The target is a Rhizobium toxin of the RelE/ParE family, from a type II toxin-antitoxin system, and its sequence here may cover just one domain.

Target sequence: MIALEFDKRFRKAVIALDDESRRRAQKALKLFMENPRHPSLNFEVVLSSANYFTILVDRSRRILLEAIDVKIYRVFDIGSHDYIYRKYG

The binder was a nanobody of 121 residues, numbered sequentially along the chain rather than by an antibody scheme.

Starting design: QVQLVESGGGLVQAGGSLRLSCAASGFTFSDYVMRWYRQAPGKEREWVAAIDSDDDDTYYADSVKGRFTISRDNAKNTVYLQMNSLKPEDTAVYYCNVLLVTRTTFGDDYWGQGTQVTVSA

Modelled complex:
Amino acid sequence: MIALEFDKRFRKAVIALDDESRRRAQKALKLFMENPRHPSLNFEVVLSSANYFTILVDRSRRILLEAIDVKIYRVFDIGSHDYIYRKYG
Amino acid sequence: QVQLVESGGGLVQAGGSLRLSCAASGFTFSDYVMRWYRQAPGKEREWVAAIDSDDDDTYYADSVKGRFTISRDNAKNTVYLQMNSLKPEDTAVYYCNVLLVTRTTFGDDYWGQGTQVTVSA
């Protein structure tokens, strides 16, 4: 099972999420820990040299992940597709 | 058991002030983000303000910036909302909330029972 560490940037971003967006993010991360290849997550590389990946939260939002060890990911940020790829791609 | 108890609501004239309090127990108060929400009749609950645990950074919805101030007293396990220049559209039930997010946890949040604020014209 994958372990997660929540970066301070992600933790601050969660402050402003509405209840529904927060629940969707929690659901996506739980599914990622259990089955990172689940089709609904669209788990994909953003920048391989930095080990940056995304998963889908919903139609408009992605979570940015960094692979930091075998089965350990840091949850860095959440935002729109364009925001995430502009900032970390 | 997490408990949040709001107080300080009431009836106030437009332009007036109120100070809400939220007494917290059942968790290490100083470790967590505390938030205020409100819900007017027939509307969805909306975020109002938050105060971070790390450096007491404060965050506000645009509709209340410059009028409301969130603060916390970790010795009393209490978060406050000072509401100034109140308007009729601020009329709502105000809820205290704790968000259980840490370096290793992305948990649920907990809500108080709410305190009614009514602002008359």

The site ran from a target strand at L4 to F6, through a helical stretch from K8 to I15 and a short loop, into a helix spanning D19 to L29. At the start, the nanobody's CDR2 aspartates faced its lysines, while CDR3 reached the strand and both helices. All structures and outcomes described here are model predictions, not experimental results.

## Variant 1: L99N

The call for L99N was that predicted binding went down. In the starting design, the binder's L99 in CDR3 rested against target V14. With asparagine there, the complex could not be modelled with confidence. An amide beside a valine probably gives up its water without finding a hydrogen-bond partner. The leucine stayed.

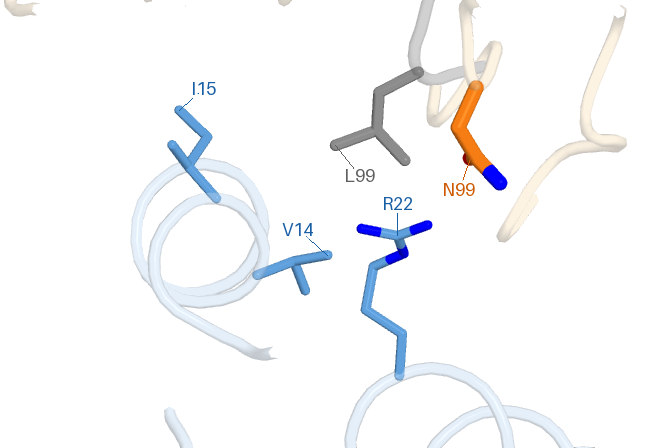
L99N near target V14, I15 and R22, with the old side chain gray, the new one orange and target residues blue. These views use one predicted model apiece and draw its polar contacts as dashes; the text goes by what most predictions agree on, which may be fewer bonds.

## Variant 2: D54N

Consider D54N, which left predicted binding about where it was. The binder's D54 in CDR2 had formed a salt bridge with target K8, whereas asparagine held no consistent contact with the target. That bridge was apparently worth little, perhaps because neighbouring aspartates kept the loop acidic. The mutation was not kept.

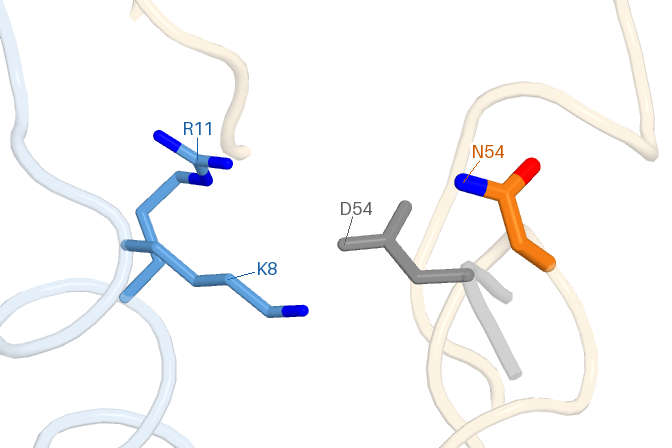
D54N with target K8 and R11.

## Variant 3: D57Q

Basically, D57Q pushed predicted binding downward. The binder's D57, further along CDR2, had paired with target K12, and the glutamine variant gave no reliable binding mode. Glutamine is both neutral and longer, so either change could be responsible, though the lost charge is the natural suspect on this basic face. D57 stayed.

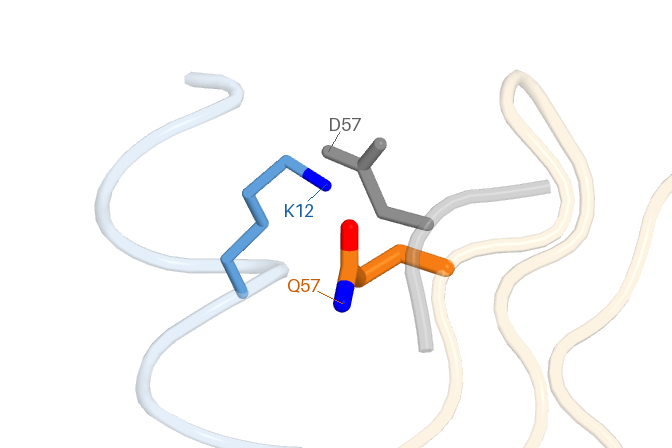
D57Q beside target K12.

## Variant 4: F106N

With F106N, the complex was predicted to be far less stable. The binder's F106 in CDR3 had nestled among target F6, F10, V14, R22, A25, Q26 and L29, touching the strand and both helices at once. With asparagine, the nanobody's placement became uncertain. The ring looked like the main hydrophobic anchor, which a small polar group could hardly replace, and it was retained.

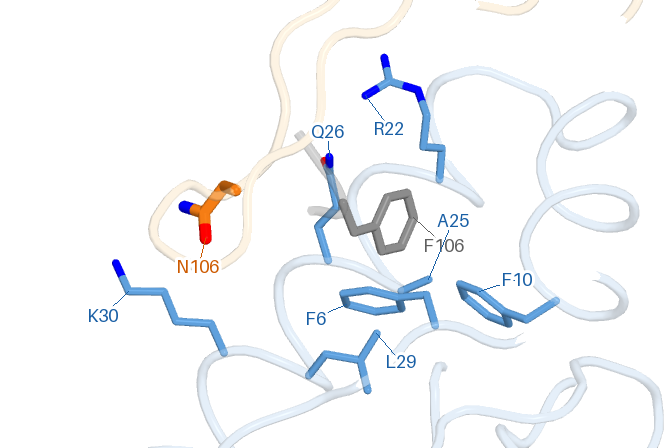
F106N, laid onto the earlier design's pose, among target F6, F10, R22, A25, Q26, L29 and K30.

## Variant 5: L99E

For L99E, the prediction was weaker binding. Glutamate replaced the leucine that lay against target V14, and again no trustworthy pose emerged. The target's R22 was nearby, but an acid evidently could not profit from it. Together with L99N, this suggested that the position needs a nonpolar side chain. The starting design remained the running best.

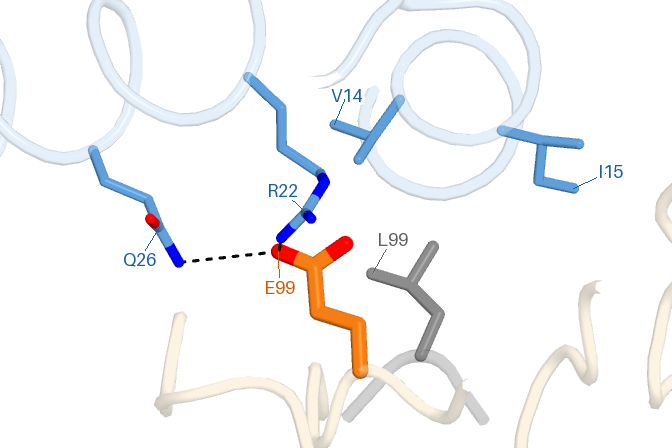
L99E near target V14, I15, R22 and Q26.

## Variant 6: V101L

Take V101L, which improved predicted binding. The binder's V101 in CDR3 had leaned on target R11; leucine kept that contact and also reached V14. Its extra length plausibly filled space between the arginine's aliphatic stem and the valine. The gain came despite the loss of a hydrogen bond from binder R35 to the backbone of target I15. This variant became the running best.

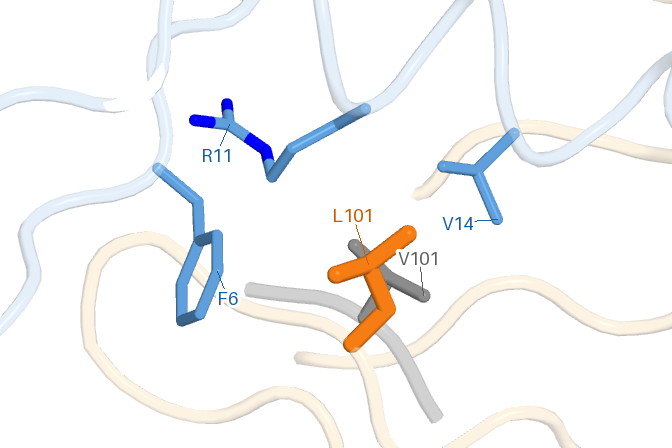
V101L with target F6, R11 and V14.

## Variant 7: L101E

L101E drove predicted binding sharply downward. Where the new leucine had covered target R11 and V14, glutamate left the complex without a convincing pose. An acid next to an arginine can look attractive, but valine and leucine had both used R11 as a packing surface. A carboxylate was probably too costly to bury there, and L101 stayed.

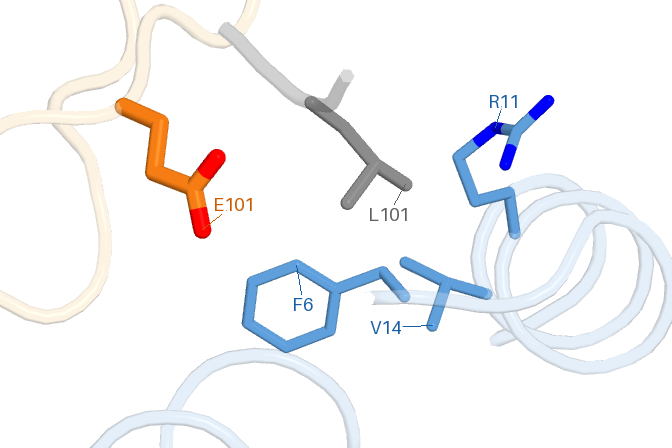
L101E, laid onto the earlier design's pose, with target F6, R11 and V14.

## Variant 8: D54Y

Once the binder acquired D54Y, the modelled complex was more stable. In the running best, D54 had been bridging to target R11 rather than K8. Tyrosine packed against that arginine instead, while binder D52 gained salt bridges to K8 and R11, and binder Y59 a hydrogen bond to K8.

Aromatic rings sit well against arginine, and D52 seemed to take over the charge pairing. Since D54N had made little difference, the benefit more likely came from the ring than from removing the acid. The running best now carried V101L/D54Y.

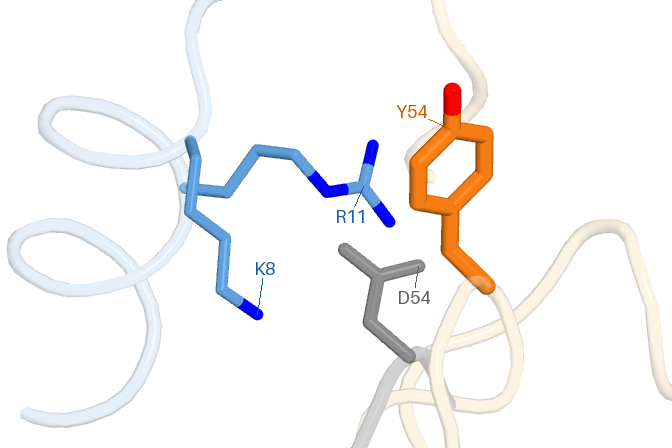
D54Y with target K8 and R11.

## Variant 9: D109Y

The call for D109Y was a drop in predicted binding. The binder's D109 in CDR3 had mixed surroundings: it packed against and formed a salt bridge with target R22, but lay close to the like-charged D19. Tyrosine touched both, relieving the repulsion while giving up the bridge. The backbone hydrogen bond from binder G107 to target Q26 also disappeared, suggesting that the bulky ring disturbed the loop. The mutation was dropped.

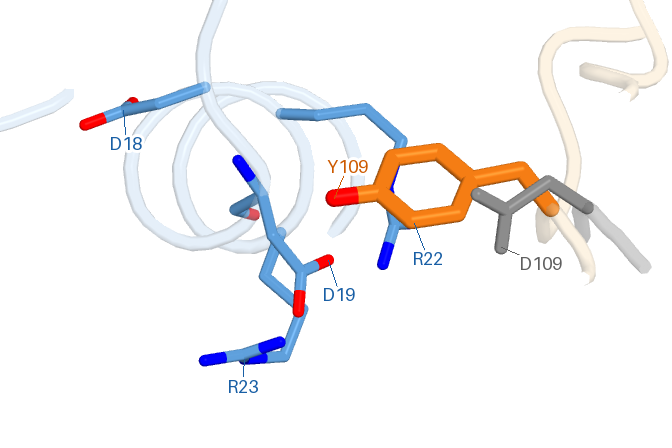
D109Y among target D18, D19, R22 and R23.

## Variant 10: D55E

Consider D55E, which left computed binding essentially unchanged. The binder's D55 in CDR2 formed a salt bridge with target K8, and glutamate did the same. Binder D52 and Y59 lost their links to that lysine, at no evident net cost. A flexible lysine can presumably meet an acid of either length. The running best kept D55.

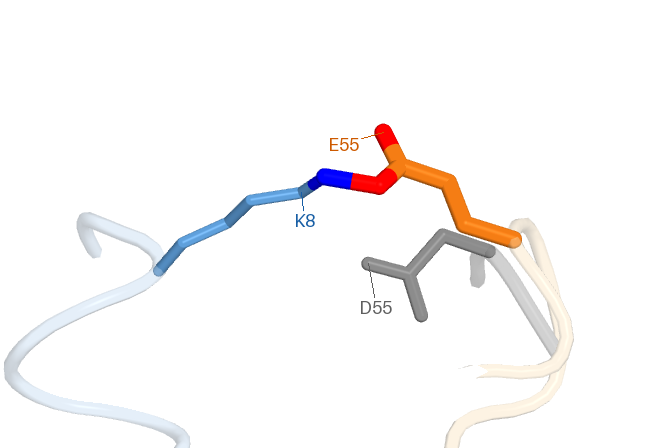
D55E beside target K8.

## Variant 11: D109E

In short, D109E moved predicted binding downward. Glutamate preserved the salt bridge to target R22 and the unfavourable proximity to D19, but lacked the aspartate's packing against R22. Elsewhere, binder L101 lost a contact it had with target F6. The longer acid seemed to fit less well without resolving the charge conflict, and it was not kept.

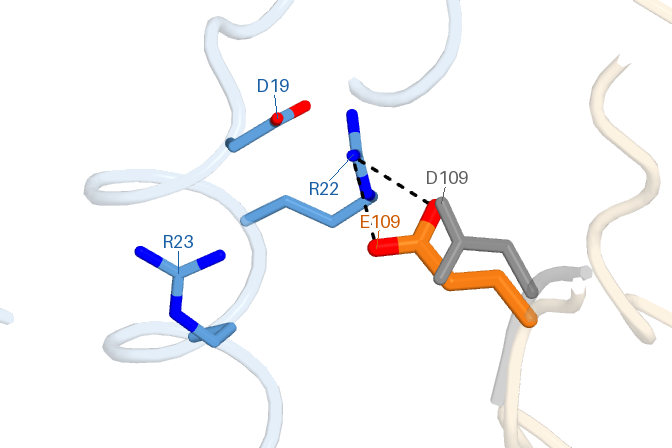
D109E with target D19, R22 and R23.

## Variant 12: T104P

With T104P in the binder, the complex was expected to be much less stable. T104 in CDR3 had only grazed target L4, E5 and F6, yet the proline variant could not be placed confidently, so those light contacts hardly explain the result. The adjacent binder R103 made a main-chain hydrogen bond with F6 and a salt bridge with E5. Proline, which restricts the backbone and lacks an amide hydrogen, may have spoiled that arrangement. T104 stayed.

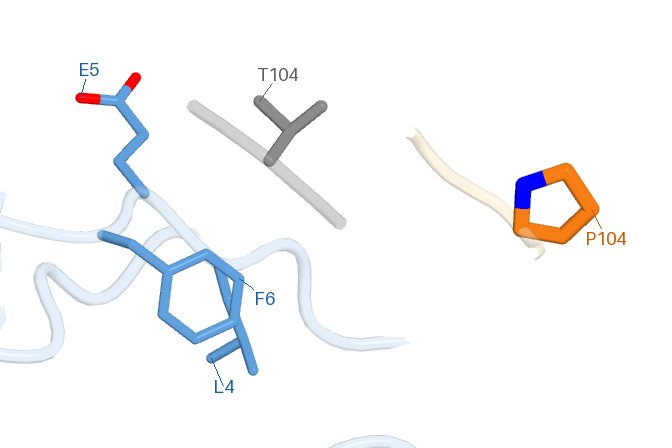
T104P, laid onto the earlier design's pose, beside target L4, E5 and F6.

## Variant 13: D109T

For D109T, the prediction was stronger binding. Threonine gave up the salt bridge to target R22 but still packed against it, and replaced the repulsion from D19 with a hydrogen bond. Tyrosine had also removed the charge, so the advantage probably lay in being small and polar as well as neutral.

The wider interface shifted too. Binder Y37 gained a hydrogen bond to the backbone of target L17, A50 met target I15, and the G107 backbone bonded to target R22. Binder R35 no longer crowded R22 with like charge, although D52 lost its bridge to K8 and F106 its contact with L29. The running best became V101L/D54Y/D109T.

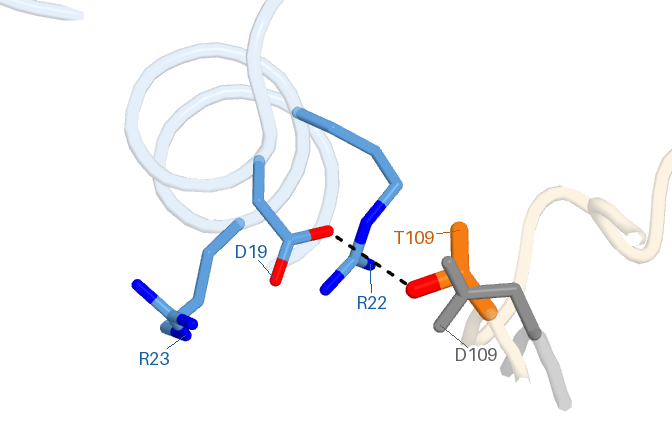
D109T with target D19, R22 and R23.

## Variant 14: D55L

Take D55L, which greatly weakened predicted binding. Leucine packed against target K8 and R11, but the aspartate's salt bridge to K8 was gone, as was the hydrogen bond from binder Y59 to that lysine. With glutamate tolerated earlier, negative charge seemed to be what mattered here, and added packing was no substitute. D55 was retained.

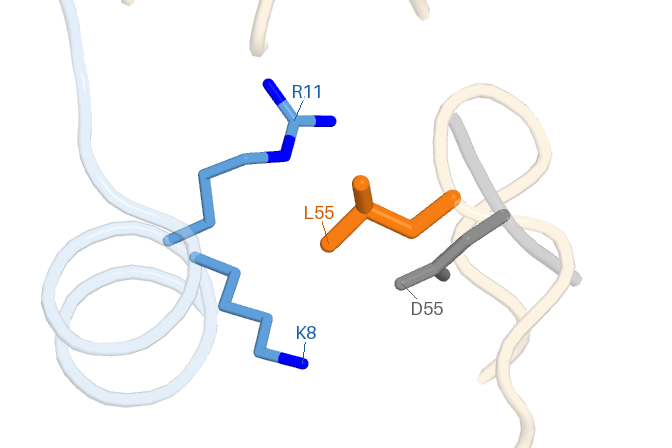
D55L with target K8 and R11.

## Variant 15: T102R

T102R sent predicted binding steeply downward. The binder's T102 in CDR3 made a backbone hydrogen bond to target R11, which arginine preserved, and L101 regained contact with V14. The losses were in the framework: Y37 let go of the target's L17 backbone, and W47 came away from I15 and A16. A positive charge near R11 may have been unwelcome, but the local contacts did not explain these distant changes. The mutation was discarded.

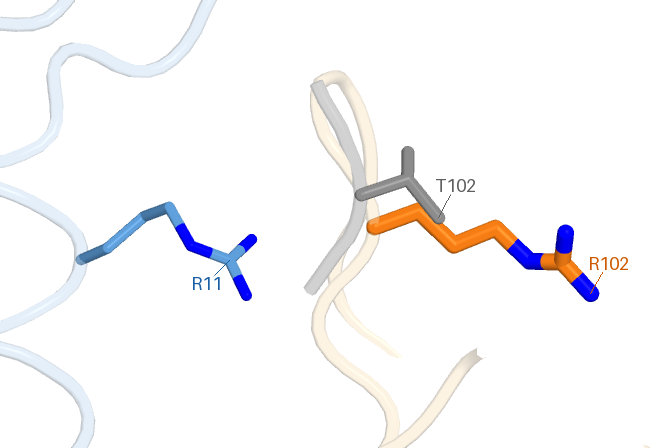
T102R beside target R11.

## Variant 16: T102I

Given T102I, the modelled complex was far less stable. Isoleucine lost the backbone hydrogen bond and merely brushed target F6 and R11. Binder D52 and L101 picked up contacts with target I15, but binder R35 again approached the like-charged R22, and the same Y37 and W47 contacts vanished. Since a charged and a nonpolar replacement both did this, threonine may help set the loop shape that lets the framework seat. It was kept.

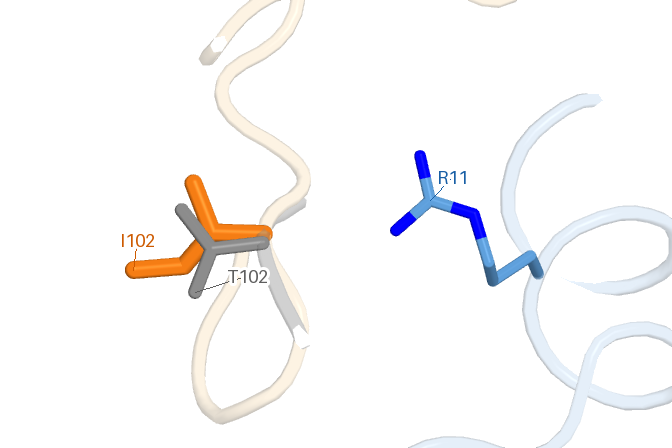
T102I beside target R11.

## What this target wants

The best design overall carried D54Y/V101L/D109T. It was predicted to bind far better than the starting design, with a confidently modelled interface.

Final design: QVQLVESGGGLVQAGGSLRLSCAASGFTFSDYVMRWYRQAPGKEREWVAAIDSYDDDTYYADSVKGRFTISRDNAKNTVYLQMNSLKPEDTAVYYCNVLLLTRTTFGDTYWGQGTQVTVSA

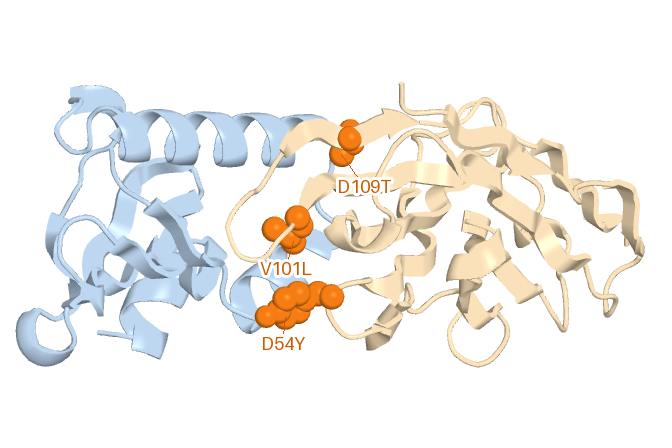
The whole final complex, with the target pale blue, the binder pale orange and the side chains that differ from the start as orange spheres.

The predictions favor a nonpolar core supplied by CDR3. Binder F106 filled the hollow lined by target F6, F10, V14 and A25, flanked by leucines at 99 and 101, which finally rested on R22 and on F6 and R11, respectively. Binder V33, W47, A50 and Y59 covered target I15, while R103 held the target's strand.

Toward target K8 and R11, the predictions favor acids at binder 55 and 57, both paired with K8 in the final model, and a tyrosine at 54 against R11, with D52 supplying the countercharge. Between target D19 and R22, they favor a small, neutral hydrogen-bonding residue at 109, namely threonine, over either acid or a bulky ring.

They argue against polar replacements at 99, 101 and 106, and against removing the charge at 55 or 57. They also favor leaving the threonines at 102 and 104 alone, since changes there were predicted to be very costly even though these side chains made little contact with the target.